The target is a copper-zinc superoxide dismutase from a flowering plant of the Pentapetalae, an enzyme that converts superoxide into oxygen and hydrogen peroxide. The site combines exposed hydrophobic side chains on its strands with neighbouring loops rich in glycine and acidic residues.

Target sequence: MIMKLMVEINKRQIRRATGVGIKMGGLKAVAVITGGESSVKGSLQFFQEANGVTHVSGKITGLKPGLHGFHIHALGDTTNGCISTGPHFNPLKNDHGAPQDDVRHAGDLGNIVAGEDGIANVSIEDKHIPLIGQHSILGRAVVIHADPDDLGRGGHELSKTTGNAGARVGCGVIGLQSSV

The starting design is a 68-residue minibinder that meets this site with its first and third helices: DLAGMSRNETFRYAAQEMAPAYASGNPKKLRKFVRKLAKKFPSDKRRRVVLRLGRNMVEEIRARAARQ

The two are predicted to dock like this:
Amino acid sequence: MIMKLMVEINKRQIRRATGVGIKMGGLKAVAVITGGESSVKGSLQFFQEANGVTHVSGKITGLKPGLHGFHIHALGDTTNGCISTGPHFNPLKNDHGAPQDDVRHAGDLGNIVAGEDGIANVSIEDKHIPLIGQHSILGRAVVIHADPDDLGRGGHELSKTTGNAGARVGCGVIGLQSSV
Amino acid sequence: DLAGMSRNETFRYAAQEMAPAYASGNPKKLRKFVRKLAKKFPSDKRRRVVLRLGRNMVEEIRARAARQ
């Protein structure tokens, strides 16, 4: 990466937040969400700070009002729609849980909320979904589910695996984003 | 401030507040939480948003249990 620099192309994000000098960090990724037969569509942006926290933000439309399970799945394979993305990203082989649980899948991001207008404005911070390293989410998929994630607490046979969140109504591969 | 929330803000806030009670899978516990949450809103319009959402979530728990 001789473009010099130098420093990373995405460094401006740190300057915006604090007004101090530029820090190493600011890795960026994007996922374009499509639903196949469903009306679900949108985009998500991922920004990893130098401290290791990844911010996930964006807008998803066409959702049934209410809660929707929201997870990183292991495979960025959309050759069979969202089914081919595989299970939740779970490199440590834990049970499914809530984002705030010590025991959770790395991909367990809980629920997003669609308003009565069918729009979810996503804003999530999480330390288990880095853009670099052994557990990088780059090249994997983000998936939105039809039903609420029970956060591993529903008492259902699927609670500890998928959160009983139902069908995959939208997904997108997580790829590198341009530096603009 | 709950008093200043729009209809959409009310819906989103209530959905997020109900998530732990929904996760319990217990429709009685969720109903109790929904009634308590609805009382925090000063207007009948906003209370109805919360109560309708709560009913839909209780019905979802029951429908999913019936399919199991």

Every structure and every change in binding described here comes from prediction, with nothing measured. Each variant makes one substitution in the incumbent, the best design so far, and is judged against it.

Problem: Binder Phe11, on helix 1, lies against target Pro65, Gly66, Gly115 and Glu116. What does Phe11Pro do?

Solution: Predicted binding is far weaker, and no reliable bound arrangement emerges. Proline removes the aromatic ring and tends to disrupt a helix, so both effects may contribute.

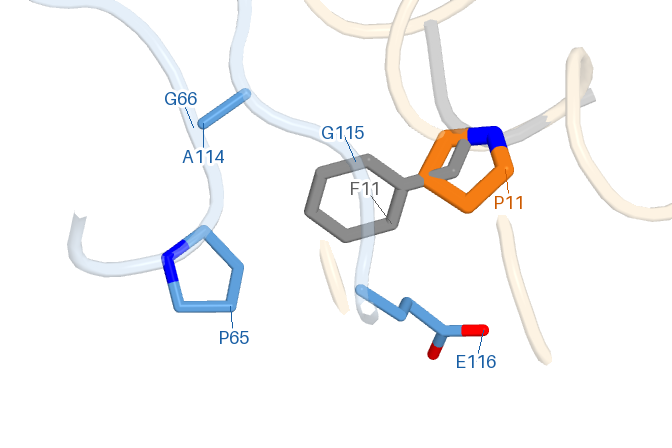
Phe11Pro laid onto the earlier pose, with the old side chain gray, the new one orange, and target Pro65, Gly66, Gly115 and Glu116 blue. Dashes in these pictures mark polar contacts in a single prediction; the text goes by what most predictions agree on, which may be fewer bonds.

Problem: Phe11Leu offers the same target patch, around Gly66 and Gly115, a branched hydrophobic side chain. How does it compare with the ring?

Solution: The variant comes out behind in the prediction, and its placement is uncertain. Leucine suits helices, so shape is the likelier issue: glycines leave their backbone exposed, and a flat ring can cover it closely.

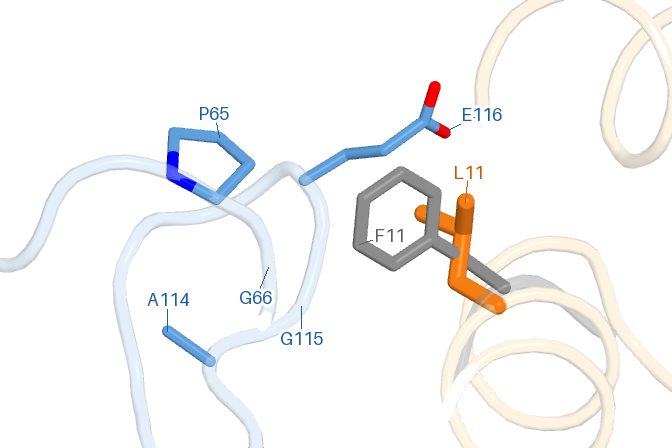
Phe11Leu laid onto the earlier pose, beside target Pro65, Gly66, Gly115 and Glu116.

Problem: Binder Gln16, on helix 1, rests on target Val113. What follows from Gln16Trp?

Solution: The predicted effect is negative. There is no dependable pose to explain it, though the bulky indole may not fit where flexible glutamine does.

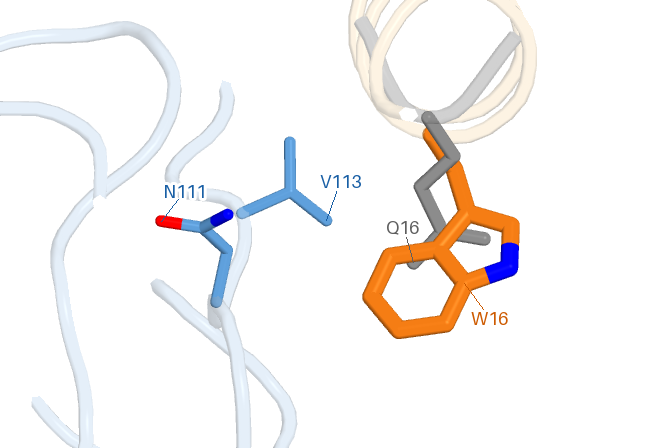
Gln16Trp near target Asn111 and Val113.

Problem: Phe11Tyr adds a hydroxyl to the binder ring that covers target Pro65, Gly66, Gly115 and Glu116. Which way does the prediction move?

Solution: Predicted binding is weaker, and the complex cannot be modelled with confidence. A ring alone seems insufficient; perhaps the hydroxyl lacks room or a hydrogen-bond partner.

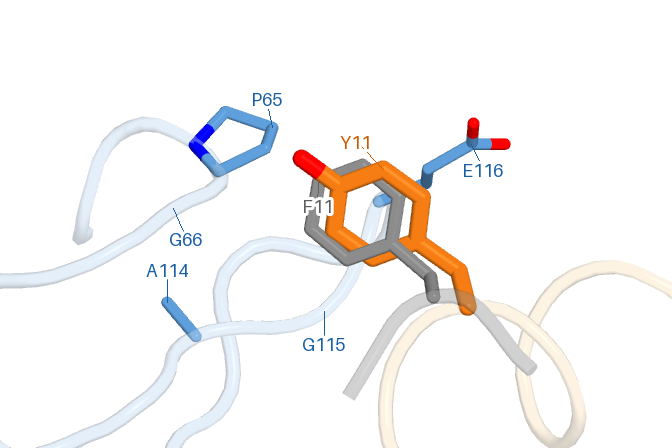
Phe11Tyr with target Pro65, Gly66, Gly115 and Glu116.

Problem: Binder Ala19, on helix 1, only grazes target Leu67. What happens with Ala19Gln?

Solution: This variant comes out far ahead in the prediction and becomes the incumbent. Gln19 lies against target Leu67, Asn111 and Leu151 and hydrogen-bonds to Asn111. Elsewhere, binder Asn8 gains hydrogen bonds to target Asp117 and the backbone of Glu116. The larger side chain probably fills space that alanine leaves empty.

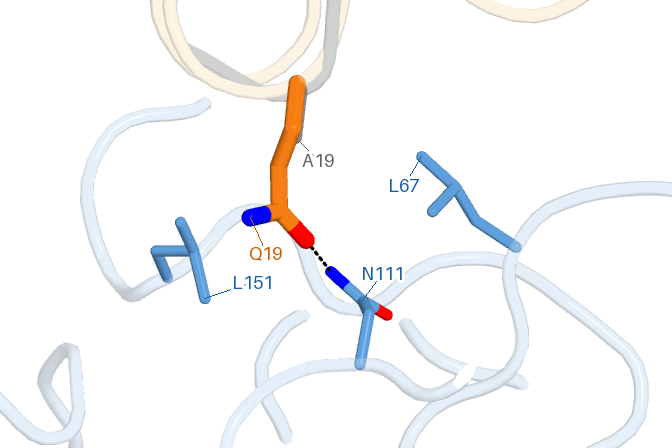
Ala19Gln among target Leu67, Asn111 and Leu151.

Problem: Next along helix 1, binder Pro20 has no lasting contact with the target. How does Pro20Tyr fare?

Solution: The predicted effect is strongly negative, with no trustworthy pose. Contacts do not explain this. Proline may set the local shape of the helix, or tyrosine may be too large here.

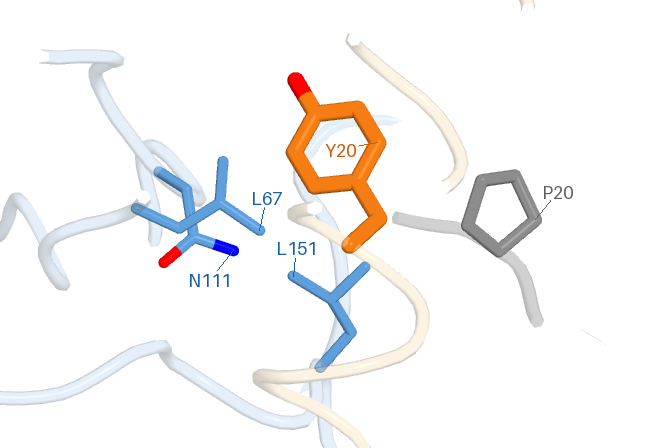
Pro20Tyr laid onto the earlier pose, near target Leu67, Asn111 and Leu151.

Problem: Binder Arg67, on helix 3, just brushes target Asn164. Does Arg67His make a difference?

Solution: It comes out behind in the prediction. His67 makes no persistent target contact, but so small a loss explains little. Arginine's positive charge or its preference for helices may matter.

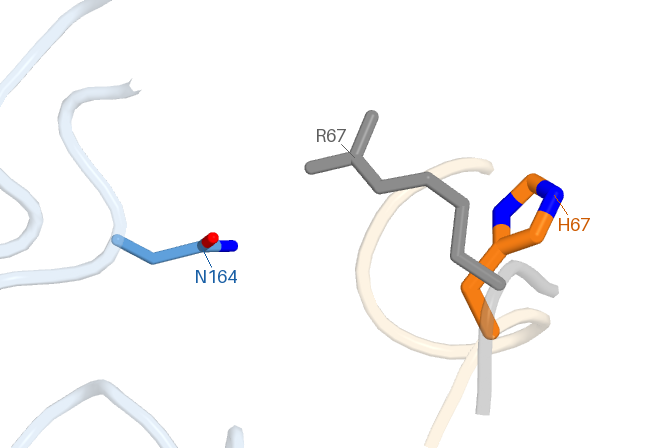
Arg67His beside target Asn164.

Problem: Binder Arg12, on helix 1, lies across target Val113 and Gly115, forms a salt bridge with Asp117 and hydrogen-bonds to the backbone of Ile119. What is the effect of Arg12Leu?

Solution: Predicted binding is about the same, and the incumbent keeps Arg12. Leu12 still covers Val113 and Gly115 but makes neither polar interaction, and binder Asn8 loses its bond to target Asp117. This suggests that nonpolar packing supplies much of the position's value, or that leucine's packing offsets the lost bonds.

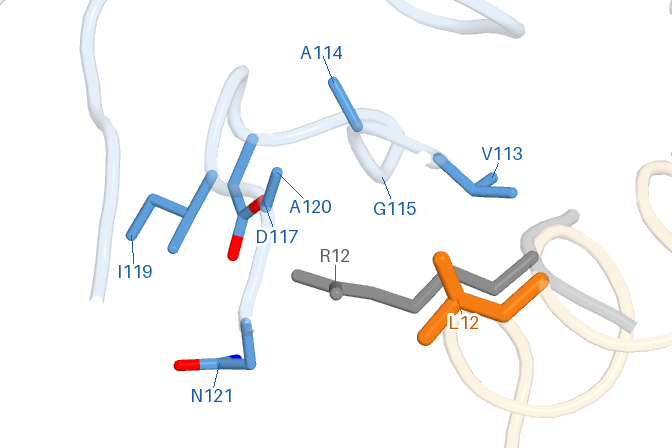
Arg12Leu with target Val113, Gly115, Asp117 and Ile119.

Problem: Binder Ala23, on helix 1, touches target Asp150 and Leu151, and its backbone hydrogen-bonds to that of Gly154. What does Ala23Asn bring?

Solution: Much weaker binding is predicted, and the binder finds no convincing placement. A bond between backbones requires close approach, which probably leaves room for only a small side chain.

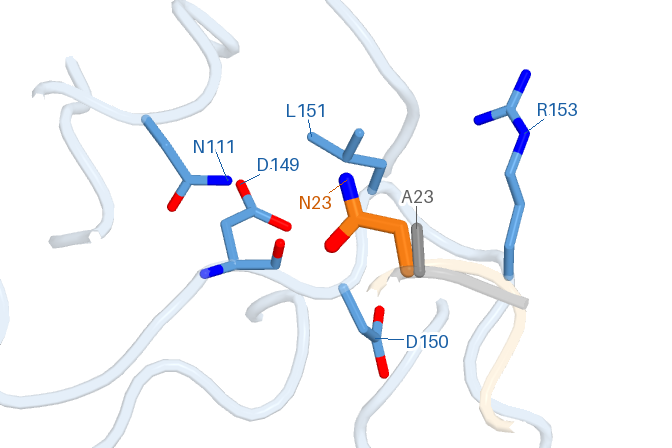
Ala23Asn laid onto the earlier pose, near target Asp150, Leu151 and Arg153.

Problem: Binder Arg64, on helix 3, rests against target Asp147 in a salt bridge and hydrogen-bonds to the backbones of Pro148 and Asn164. How does Arg64Lys compare?

Solution: The predicted effect is large and positive, so Lys64 joins Gln19 in the incumbent. Lysine keeps the Asp147 interactions and the Asn164 backbone bond, gives up the bond to Pro148, and now nestles against Asn164. Its compact charged tip may suit this loop better than arginine's broad one, although the modest change in contacts hardly accounts for the size of the gain.

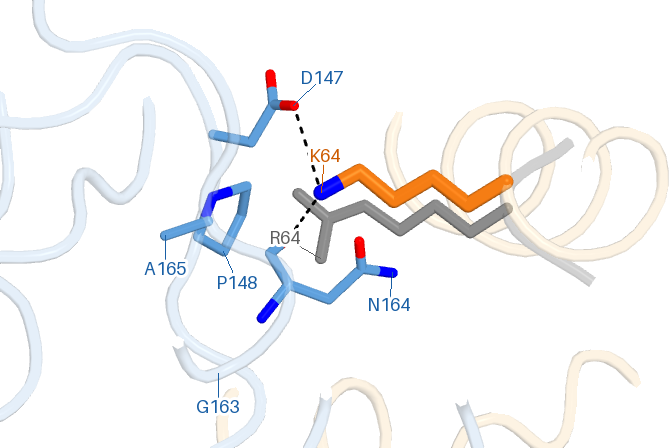
Arg64Lys with target Asp147, Pro148 and Asn164.

Problem: Binder Arg12 still spans target Val113 and Gly115 and bonds to Asp117 and the Ile119 backbone. What happens with the short, polar side chain of Arg12Asn?

Solution: The variant falls far behind in the prediction. Asn12 touches only Val113. Binder Ala15 gains contact with that valine, but binder Asn8 loses its bond to the target's Glu116 backbone, and binder Ala23 parts from target Arg153. Since leucine also lacks the salt bridge and is tolerated, the likelier cause is reduced nonpolar coverage of Val113 and Gly115.

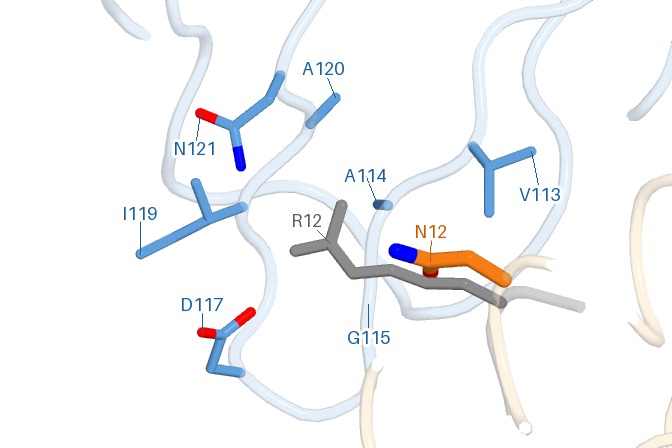
Arg12Asn with target Val113, Gly115, Asp117 and Ile119.

Problem: Binder Glu60, on helix 3, sits close to target Asp147, which is also negatively charged. What does Glu60Gln do?

Solution: Predicted binding is stronger, and Gln60 is carried forward with Gln19 and Lys64. The new side chain settles against target Pro148. A neutral amide of similar size presumably relieves repulsion from Asp147 while keeping the reach needed to touch the loop.

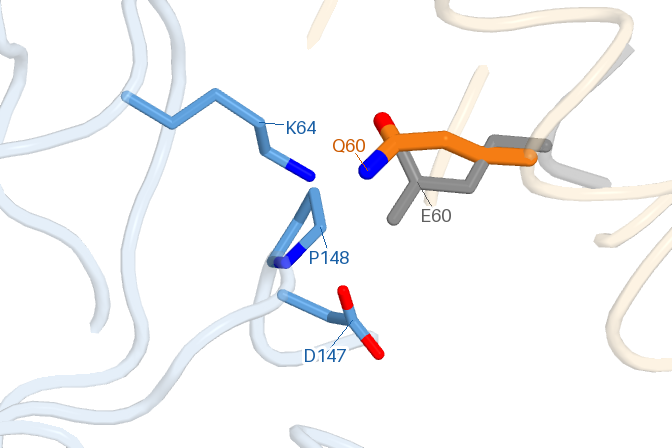
Glu60Gln near target Lys64, Asp147 and Pro148.

Problem: Phe11Ile puts a beta-branched side chain where the binder's ring meets target Pro65, Gly66, Gly115 and Glu116. How does this variant do?

Solution: It comes out far behind in the prediction. The binder shifts, and Ile11 touches target Val113 instead. Binder Arg7 and Asn8 lose their hold on target Glu116. Meanwhile binder Arg12 bonds to the backbone of target Asn121, and binder Asn56 and Met57 meet target Pro65 and Leu67, respectively. These new contacts apparently do not compensate. With the proline, leucine and tyrosine results, this suggests that phenylalanine's particular shape seats helix 1.

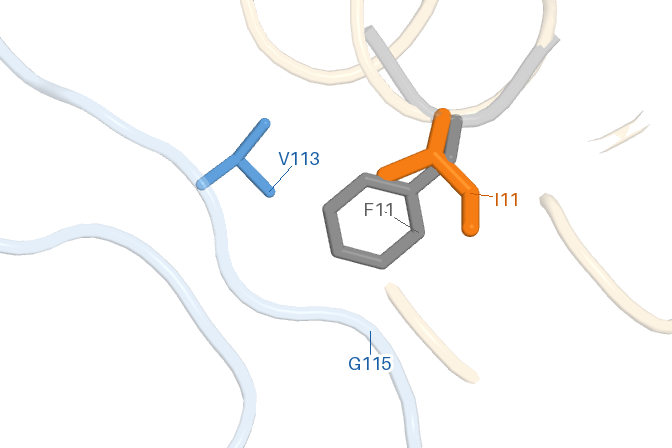
Phe11Ile near target Val113 and Gly115, with the old binder laid onto the new pose.

Problem: Binder Gln19 contacts target Leu67, Asn111 and Leu151, with a hydrogen bond to Asn111. What follows from Gln19Val?

Solution: The two designs come out roughly level in the prediction, so Gln19 stays. Val19 touches only Leu67, and binder Asn8 loses its bond to target Asp117. The Asn111 hydrogen bond therefore looks dispensable, provided Leu67 is covered.

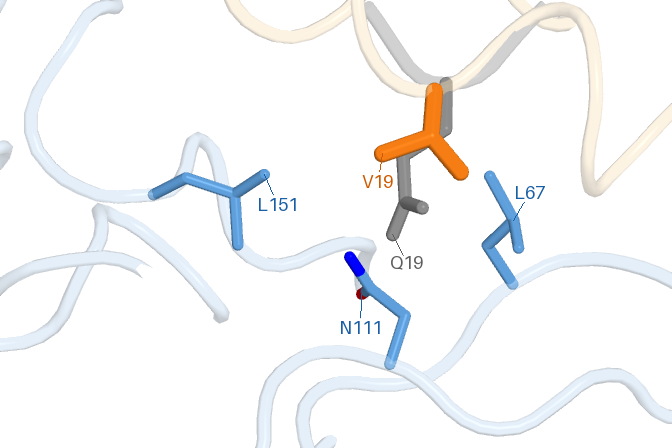
Gln19Val among target Leu67, Asn111 and Leu151.

Problem: Gln19Asn keeps the amide but shortens the binder side chain that reaches target Leu67, Asn111 and Leu151. What is the result?

Solution: Predicted binding is essentially unchanged, and the incumbent stands. Asn19 rests on Leu67 and hydrogen-bonds to the backbone of target Asp149. Binder Phe11 gains contact with target Val113, and binder Gln60 and Lys64 gain hydrogen bonds to target Asp147 and Asn164, respectively. Binder Arg7 loses its packing against target Glu116, and binder Asn8 its bonds to Glu116 and Asp117. These changes may cancel. Glutamine, valine and asparagine all engage Leu67 more fully than alanine, which is plausibly what counts.

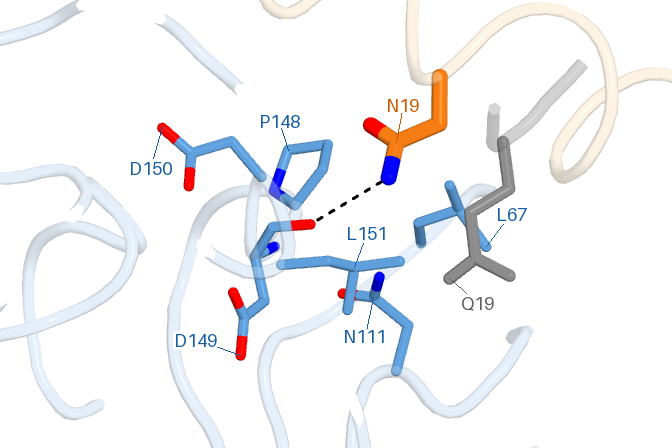
Gln19Asn with target Leu67, Asn111, Asp149 and Leu151.

The best design overall carries Ala19Gln, Glu60Gln and Arg64Lys. It comes out far ahead of the starting design in the prediction, and its interface is modelled with confidence.

Final sequence: DLAGMSRNETFRYAAQEMQPAYASGNPKKLRKFVRKLAKKFPSDKRRRVVLRLGRNMVEQIRAKAARQ

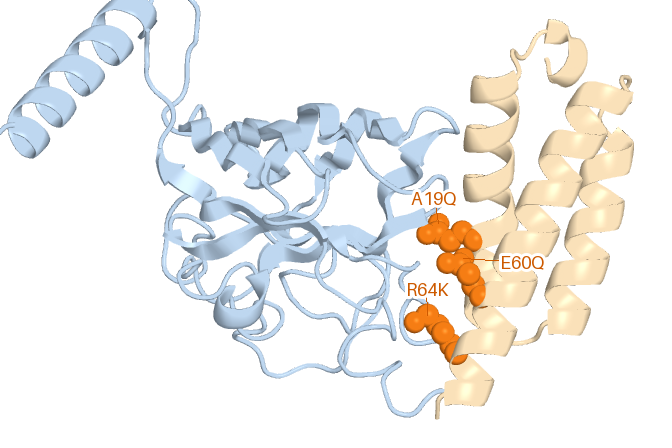
The whole final complex, with the target pale blue, the binder pale orange, and the side chains from Ala19Gln, Glu60Gln and Arg64Lys as orange spheres.

What, then, does this target want from a binder? Along helix 1, the predictions favor a close fit of shapes. Phenylalanine at position 11 covers the target patch around Gly66 and Gly115. Position 12 needs enough nonpolar length to span target Val113 and Gly115, which arginine and leucine both provide. Position 19 needs to reach target Leu67, with glutamine, valine and asparagine serving about equally, while a small alanine at 23 suits the close approach to target Gly154.

On helix 3, the predictions favor side chains that complement target Asp147: lysine at 64 for the salt bridge, and neutral glutamine rather than an acid at 60. They disfavor every tested replacement of binder Phe11, asparagine at 12 or 23, and tryptophan at 16. They also favor keeping Pro20 over tyrosine and Arg67 over histidine, even though these binder residues have little or no contact with the target.